Engineer: The target is a glutaredoxin domain-containing protein from Digenea: MRTADFIEAKLKQRPVLLISKEGCPVCKAIEGILSNYKLNSKRPDNYEVLYIESRKDCGVIETYLWHKLIYRNRQVPHLFVDGSHVGGAKEIQLLHDSGNLGPILQNAGKKYVPLLKPALKGSCY

The starting nanobody is: QLQLVESGGGLVQAGGSMRLSCAASRNIINWEMGWHRQAPGKQRELVAKITAVIIAYADSVKGRFTISRDNTKNTVYLQMNSLKVEDTAVYYCAASRFAYPKKYWGQGTQVTVSS

Computed backbone of the complex, before any changes:
Amino acid sequence: MRTADFIEAKLKQRPVLLISKEGCPVCKAIEGILSNYKLNSKRPDNYEVLYIESRKDCGVIETYLWHKLIYRNRQVPHLFVDGSHVGGAKEIQLLHDSGNLGPILQNAGKKYVPLLKPALKGSCY
Amino acid sequence: QLQLVESGGGLVQAGGSMRLSCAASRNIINWEMGWHRQAPGKQRELVAKITAVIIAYADSVKGRFTISRDNTKNTVYLQMNSLKVEDTAVYYCAASRFAYPKKYWGQGTQVTVSS
Repeated sequence: MRTADFIEAKLKQRPVLLISKEGCPVCKAIEGILSNYKLNSKRPDNYEVLYIESRKDCGVIETYLWHKLIYRNRQVPHLFVDGSHVGGAKEIQLLHDSGNLGPILQNAGKKYVPLLKPALKGSCY
Repeated sequence: QLQLVESGGGLVQAGGSMRLSCAASRNIINWEMGWHRQAPGKQRELVAKITAVIIAYADSVKGRFTISRDNTKNTVYLQMNSLKVEDTAVYYCAASRFAYPKKYWGQGTQVTVSS
């Protein structure tokens, strides 16, 4: 079993994927932030948290991510939307606080999913 | 299907500035966007890449070039300052997603820096 194939399959299967660890307080804080967006309310498989700490290939997953990410950061969590890396804890928190995380998540999976109101107006850059 | 169209290239004197634009045919909010360049006889090389908030630059352009995006206009920009003759190349806009090997390219725009 190749770790890269497994991760890429998960990324293609789940519109929103958070790579996380159960025993990571920062990861749990980010999971709490994401819970505000009710990502599975319309489709129960829209959002998955992939816990890696108990996996046999945990270190291989972290090494794969570190080498492939634009920003060499092996620390969980890592958020992916529609197969694109959004960021780690700092970036997710920044997007949430600025109102820019909602529009990213609303576009996940389907281009026709209604967006109540884009929160991009007035954001930095 | 995603189409990309670059604009803003041309001739500029060394030390000058230029801004490139890349218009996408659809919403790019969840896409990884970037600029690459190819000088005559050289391989195409990454210049700058941007995700939602993460930005990376080639070492040769750090401090001189700035990538940005305007998701409301589905447009990516490359601001190029302190231009050097070695920046002369065709500049290509690119779009990709981490999980997929396919990369989408524009047709390119020529940037020529004269001394």

Analyst: Every structure and outcome here is a model's prediction, plausible but unconfirmed by measurement.

Engineer: Numbering each chain sequentially, the first binder edit is I to N at position 54, in CDR2. The isoleucine rests against target I70, Y71 and E91. What happens?

Analyst: The candidate is a poorer predicted binder, and it has no reliable placement on the target. Polar asparagine probably cannot replace isoleucine's hydrophobic packing.

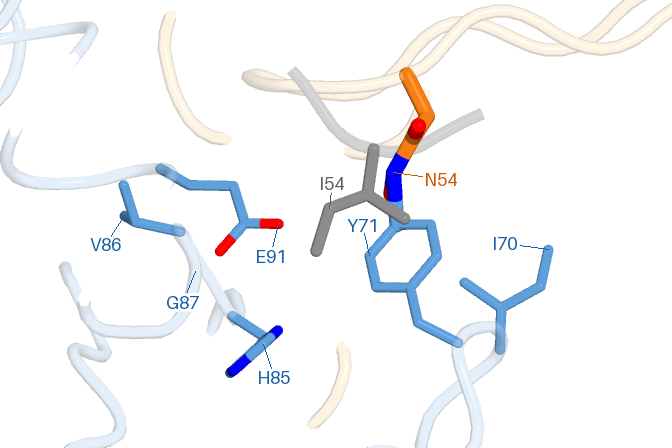
I to N at position 54 near target I70, Y71 and E91, with the old side chain gray, the new one orange and target residues blue. Throughout, dashed lines are the polar contacts of just the one model drawn; the discussion ignores those that don't recur across predictions.

Engineer: What about R to F at position 26, in CDR1, where arginine makes no lasting contact?

Analyst: It is superior by the score and becomes the parent sequence. F26 only grazes target V113 and L115. A ring may suit those nonpolar neighbours, though such light contact explains little.

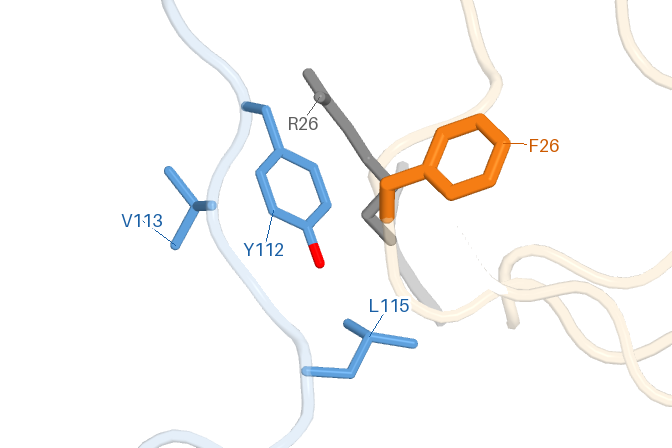
R to F at position 26, with target Y112, V113 and L115.

Engineer: Binder N30, in CDR1, hydrogen-bonds to target D82 and, through its backbone, to S84. How does N to T at position 30 fare?

Analyst: About the same, so N30 stays. Threonine keeps the backbone bond and trades the D82 bond for packing against target V81, perhaps an even exchange.

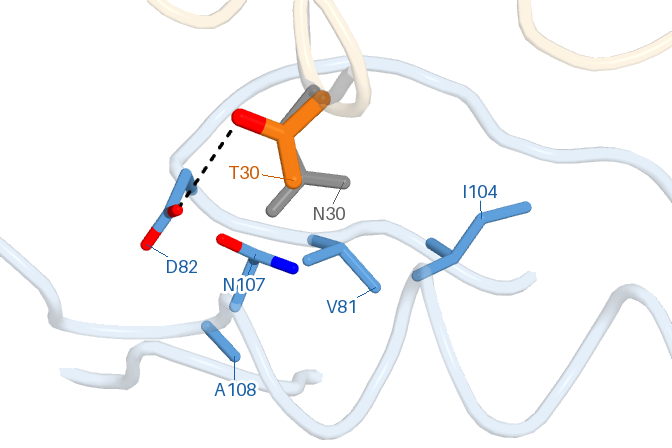
N to T at position 30, with target V81 and D82.

Engineer: And I to E at position 29? That CDR1 isoleucine lies against P103, I104 and N107 on a target helix.

Analyst: This is a far poorer predicted binder, with no dependable pose. Burying a charge against a largely nonpolar patch is likely costly.

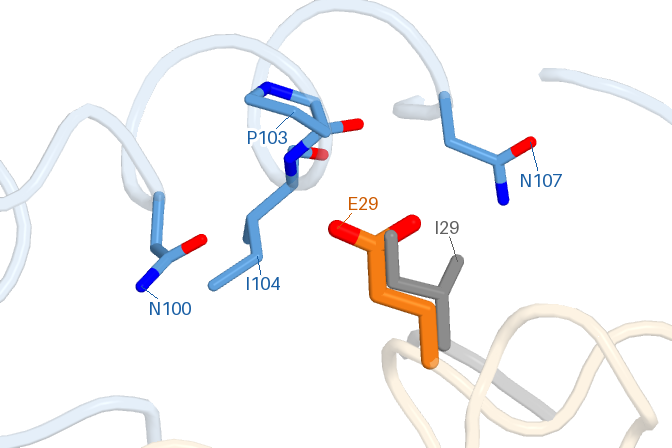
I to E at position 29, overlaid on the parent's pose beside target P103, I104 and N107.

Engineer: In CDR3, Y100 leans on target K12. What does Y to E at position 100 do?

Analyst: It is far inferior by the score. Glutamate hydrogen-bonds to target Y112 rather than pairing with the lysine. Binder N74, R97 and F98 gain packing on target L115, D82 and G83 respectively, while F98 loses target L69 and binder A99 stops packing on G83. Removing the ring seems to shift the loop.

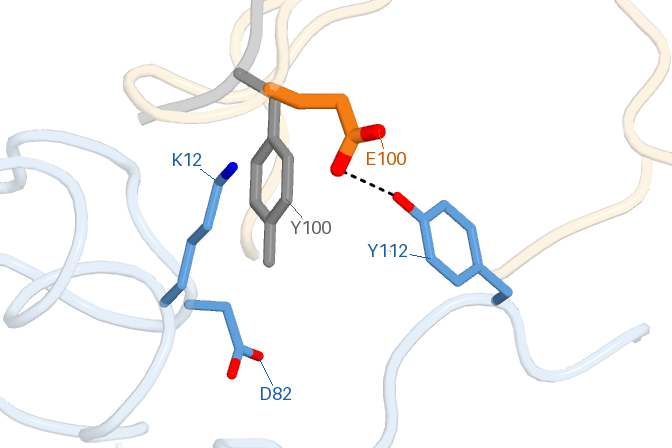
Y to E at position 100, with target K12, D82 and Y112.

Engineer: How about Y to M at position 100, replacing the same contact with target K12?

Analyst: Predicted binding is much poorer, and the complex is uncertain. Flexible methionine may lack the flat face that tyrosine offers the lysine's carbon chain.

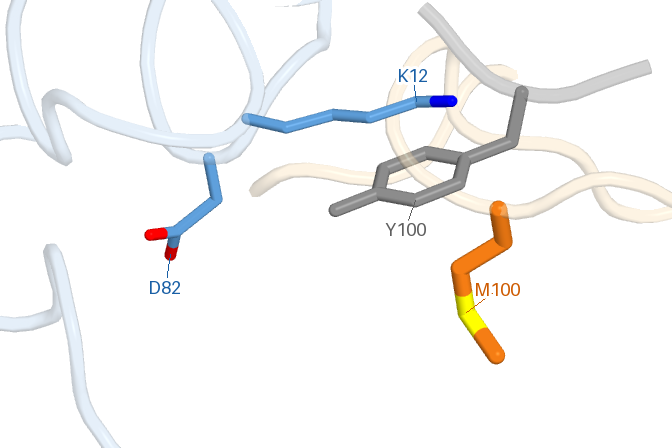
Y to M at position 100, overlaid on the parent's pose near target K12 and D82.

Engineer: Binder F26 brushes target V113 and L115. What comes of F to L at position 26?

Analyst: A poorer predicted binder, so F26 stays. Leucine settles against target Y112, which does not explain the drop. The site may prefer an aromatic ring.

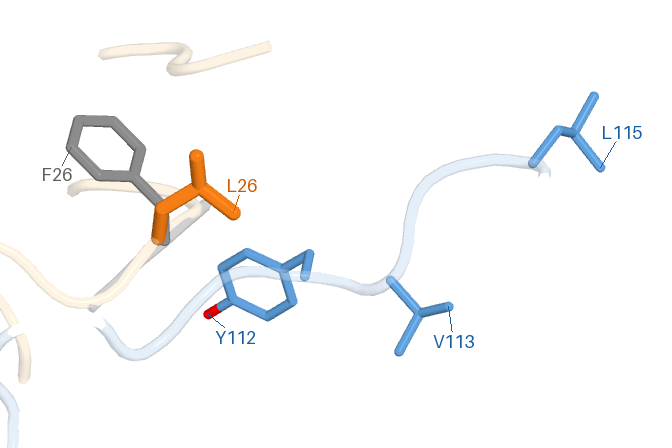
F to L at position 26, with target Y112, V113 and L115.

Engineer: And Y to L at position 100, where the ring meets target K12?

Analyst: By the score it is far inferior. No trustworthy pose emerges, suggesting that hydrophobicity alone cannot stand in for tyrosine.

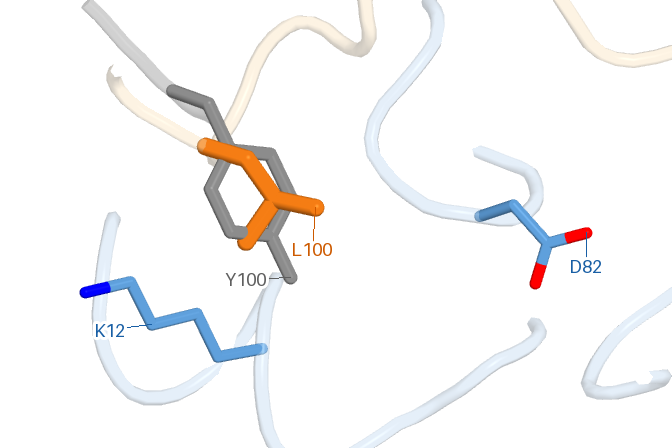
Y to L at position 100, with target K12 and D82.

Engineer: A99, in CDR3, touches target L11 and G83 and shares a backbone hydrogen bond with G83. What about A to F at position 99?

Analyst: That gives a much poorer predicted binder that cannot be placed reliably. With the backbones so close, there is probably no room for a ring.

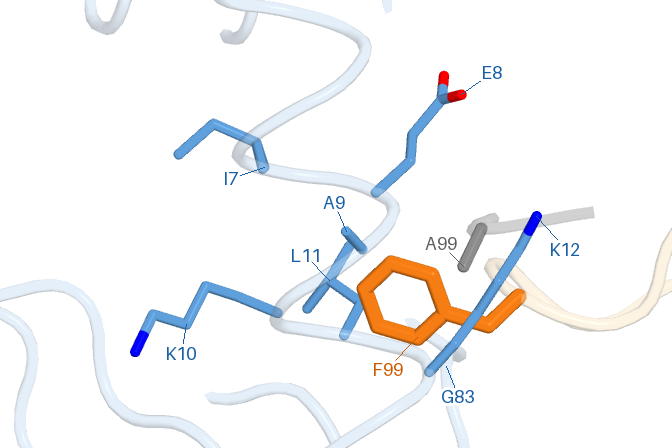
A to F at position 99, overlaid on the parent's pose near target L11, K12 and G83.

Engineer: Its neighbour F98 contacts target L11, Y64, K68, L69, F80 and S84, and also bonds backbone to backbone with G83. How does F to L at position 98 do?

Analyst: It is a better predicted binder and becomes the parent sequence. Leucine keeps the G83 bond and packs against just Y64 and K68. The smaller side chain may fit with less strain, despite touching less.

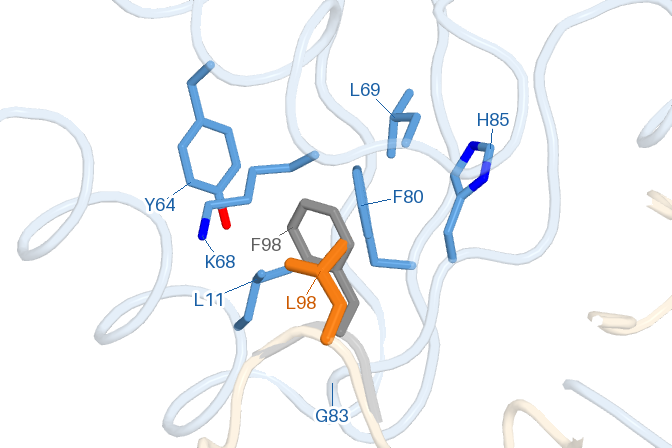
F to L at position 98, with target Y64, K68, F80 and G83.

Engineer: What of A to D at position 56, in CDR2, where alanine touches target I70?

Analyst: The score is essentially level, and A56 stays. Aspartate also touches I70, possibly leaving its charge exposed to water.

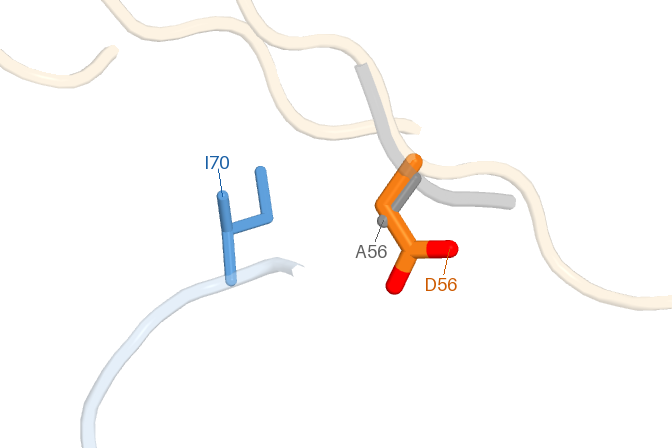
A to D at position 56, with target I70.

Engineer: R97, in CDR3, skims target D82, G83 and S84. What follows from R to K at position 97?

Analyst: Predicted binding is about unchanged, so R97 remains. Lysine hydrogen-bonds to the D82 backbone, binder N30 gains bonds to target N107 and the I104 backbone, and binder A99 reaches target K12. These additions bring no evident benefit.

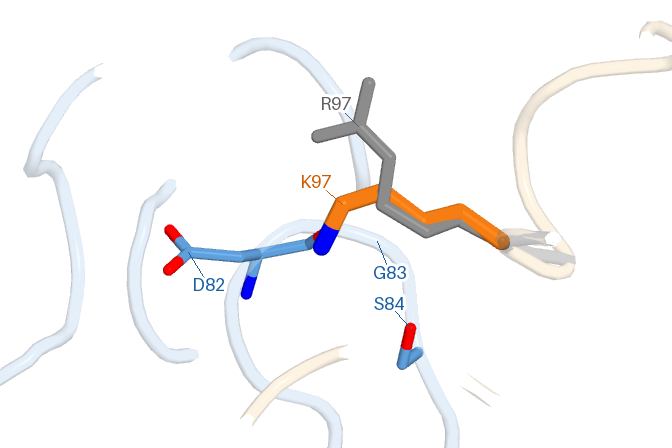
R to K at position 97, with target D82, G83 and S84.

Engineer: And L to I at position 98? Leucine sits against target Y64 and K68 and bonds to G83.

Analyst: The candidate is inferior by the score. Isoleucine keeps K68 and the backbone bond, but exchanges Y64 for target F80 and S84. Branching nearer the backbone may fit this site less well.

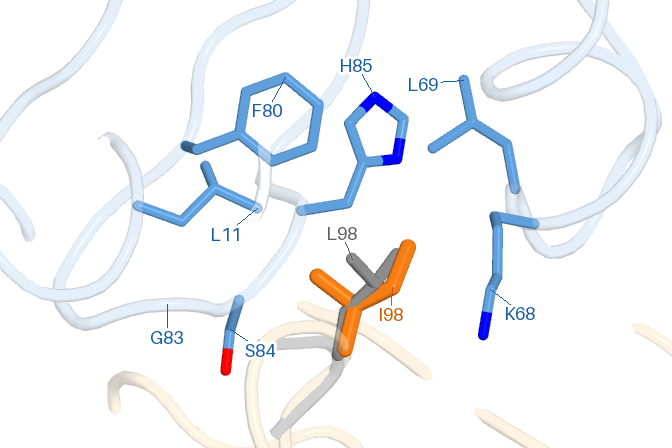
L to I at position 98, with target K68, F80, G83 and S84.

Engineer: What does Y to D at position 100 give, in place of the ring on target K12?

Analyst: A far poorer predicted binder, without a settled pose. An opposite charge apparently cannot make up for the lost packing.

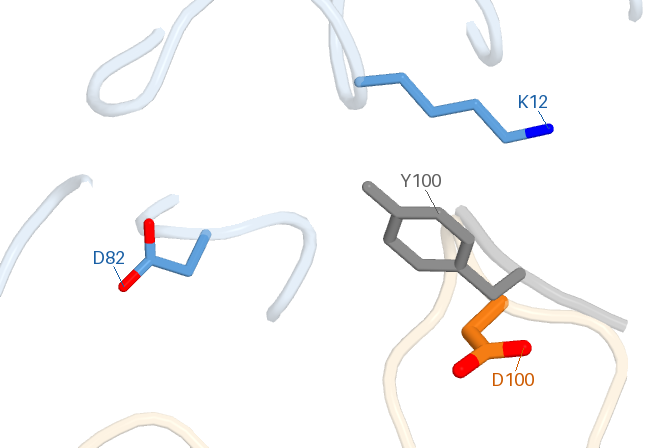
Y to D at position 100, with target K12 and D82.

Engineer: How about R to H at position 97, where arginine lightly touches target D82, G83 and S84?

Analyst: It is far inferior by the score, and its placement is unreliable. Since lysine is tolerated, the site probably favors a long, positive side chain near D82. Histidine is shorter and mostly neutral.

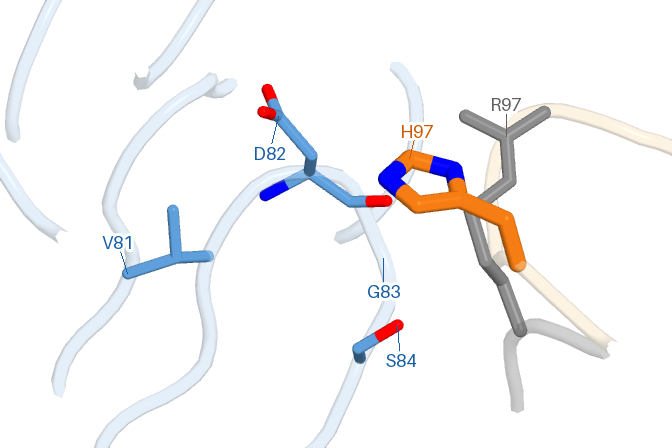
R to H at position 97, overlaid on the parent's pose beside target D82, G83 and S84.

Engineer: In CDR2, T51 rests on target I70. What happens with T to N at position 51?

Analyst: This better predicted binder becomes the parent sequence. Asparagine keeps I70 and adds a hydrogen bond to the backbone of target H85, plausibly anchoring CDR2 to that strand. Meanwhile binder W31 gains contact with target Y112, and binder A56 leaves I70.

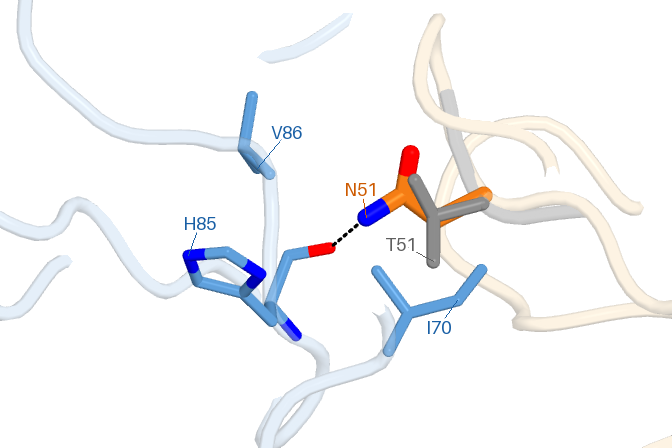
T to N at position 51, with target I70, H85 and V86.

Engineer: In this parent sequence, Y100 still lies against target K12. How does Y to D at position 100 fare here?

Analyst: Again it is far inferior by the score. Aspartate finds no stable partner. Binder F26, R97 and L98 gain packing on target Y112, D82 and L11 respectively, while binder W31 and A99 lose theirs on target Y112 and G83. The tyrosine may help position the surrounding interface.

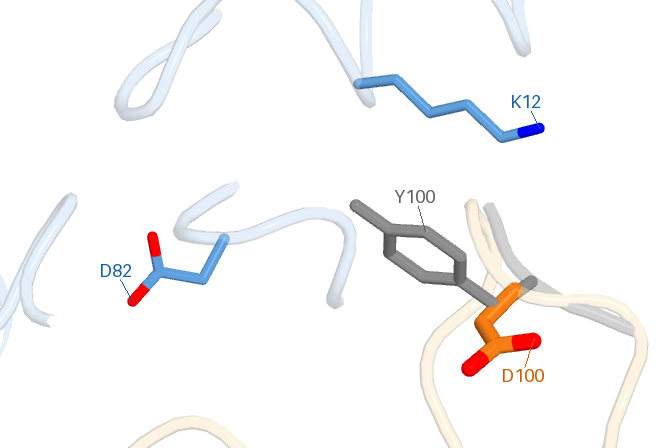
Y to D at position 100, near target K12 and D82.

Engineer: And A to G at position 99? Alanine now touches target L11, K12 and G83, with its backbone bond to G83.

Analyst: Predicted binding is much poorer, with no convincing pose. Glycine removes the methyl group and likely loosens the loop. Together with the phenylalanine result, this suggests a snug, alanine-sized space.

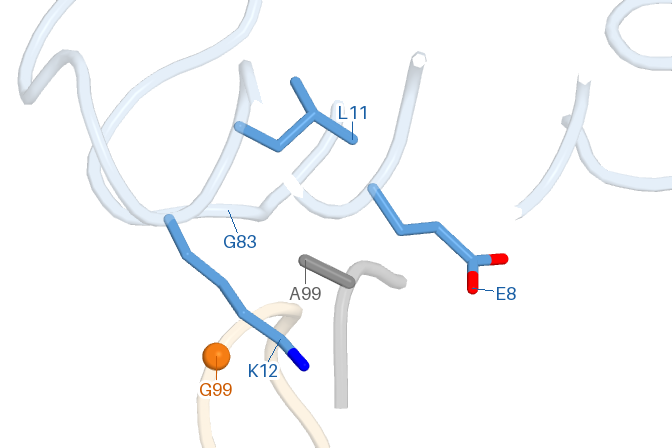
A to G at position 99, overlaid on the parent's pose near target L11, K12 and G83.

Engineer: Which candidate is best overall?

Analyst: The one combining R to F at position 26, F to L at position 98 and T to N at position 51. It is a far better predicted binder than the start, with a confidently modelled interface.

Its sequence is: QLQLVESGGGLVQAGGSMRLSCAASFNIINWEMGWHRQAPGKQRELVAKINAVIIAYADSVKGRFTISRDNTKNTVYLQMNSLKVEDTAVYYCAASRLAYPKKYWGQGTQVTVSS

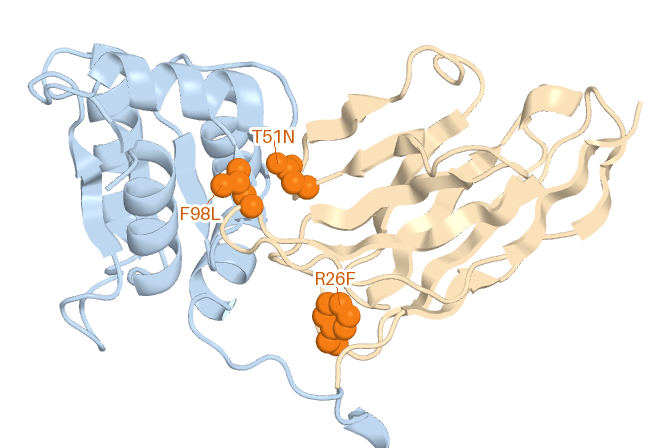
The final complex, with the target pale blue, the binder pale orange and the changed side chains as orange spheres.

Engineer: What does this target want from a binder?

Analyst: The predictions favor a closely fitted CDR3, with binder positions 98 and 99 bonded to the backbone of target G83. They prefer leucine at 98 against target Y64 and K68, alanine at 99, tyrosine at 100 against target K12, and arginine or lysine at 97.

In CDR1 they favor phenylalanine at 26 and hydrophobic isoleucine at 29 against target P103 and I104, while 30 accepts asparagine or threonine. In CDR2 they favor asparagine at 51, bonding to the backbone of target H85, and isoleucine at 54 against target I70 and Y71. Position 56 tolerates alanine or aspartate.

They weigh against polar or charged replacements for those two isoleucines, histidine at 97, isoleucine at 98, enlarging or removing the side chain at 99, and exchanging the tyrosine at 100 for an acidic or aliphatic residue.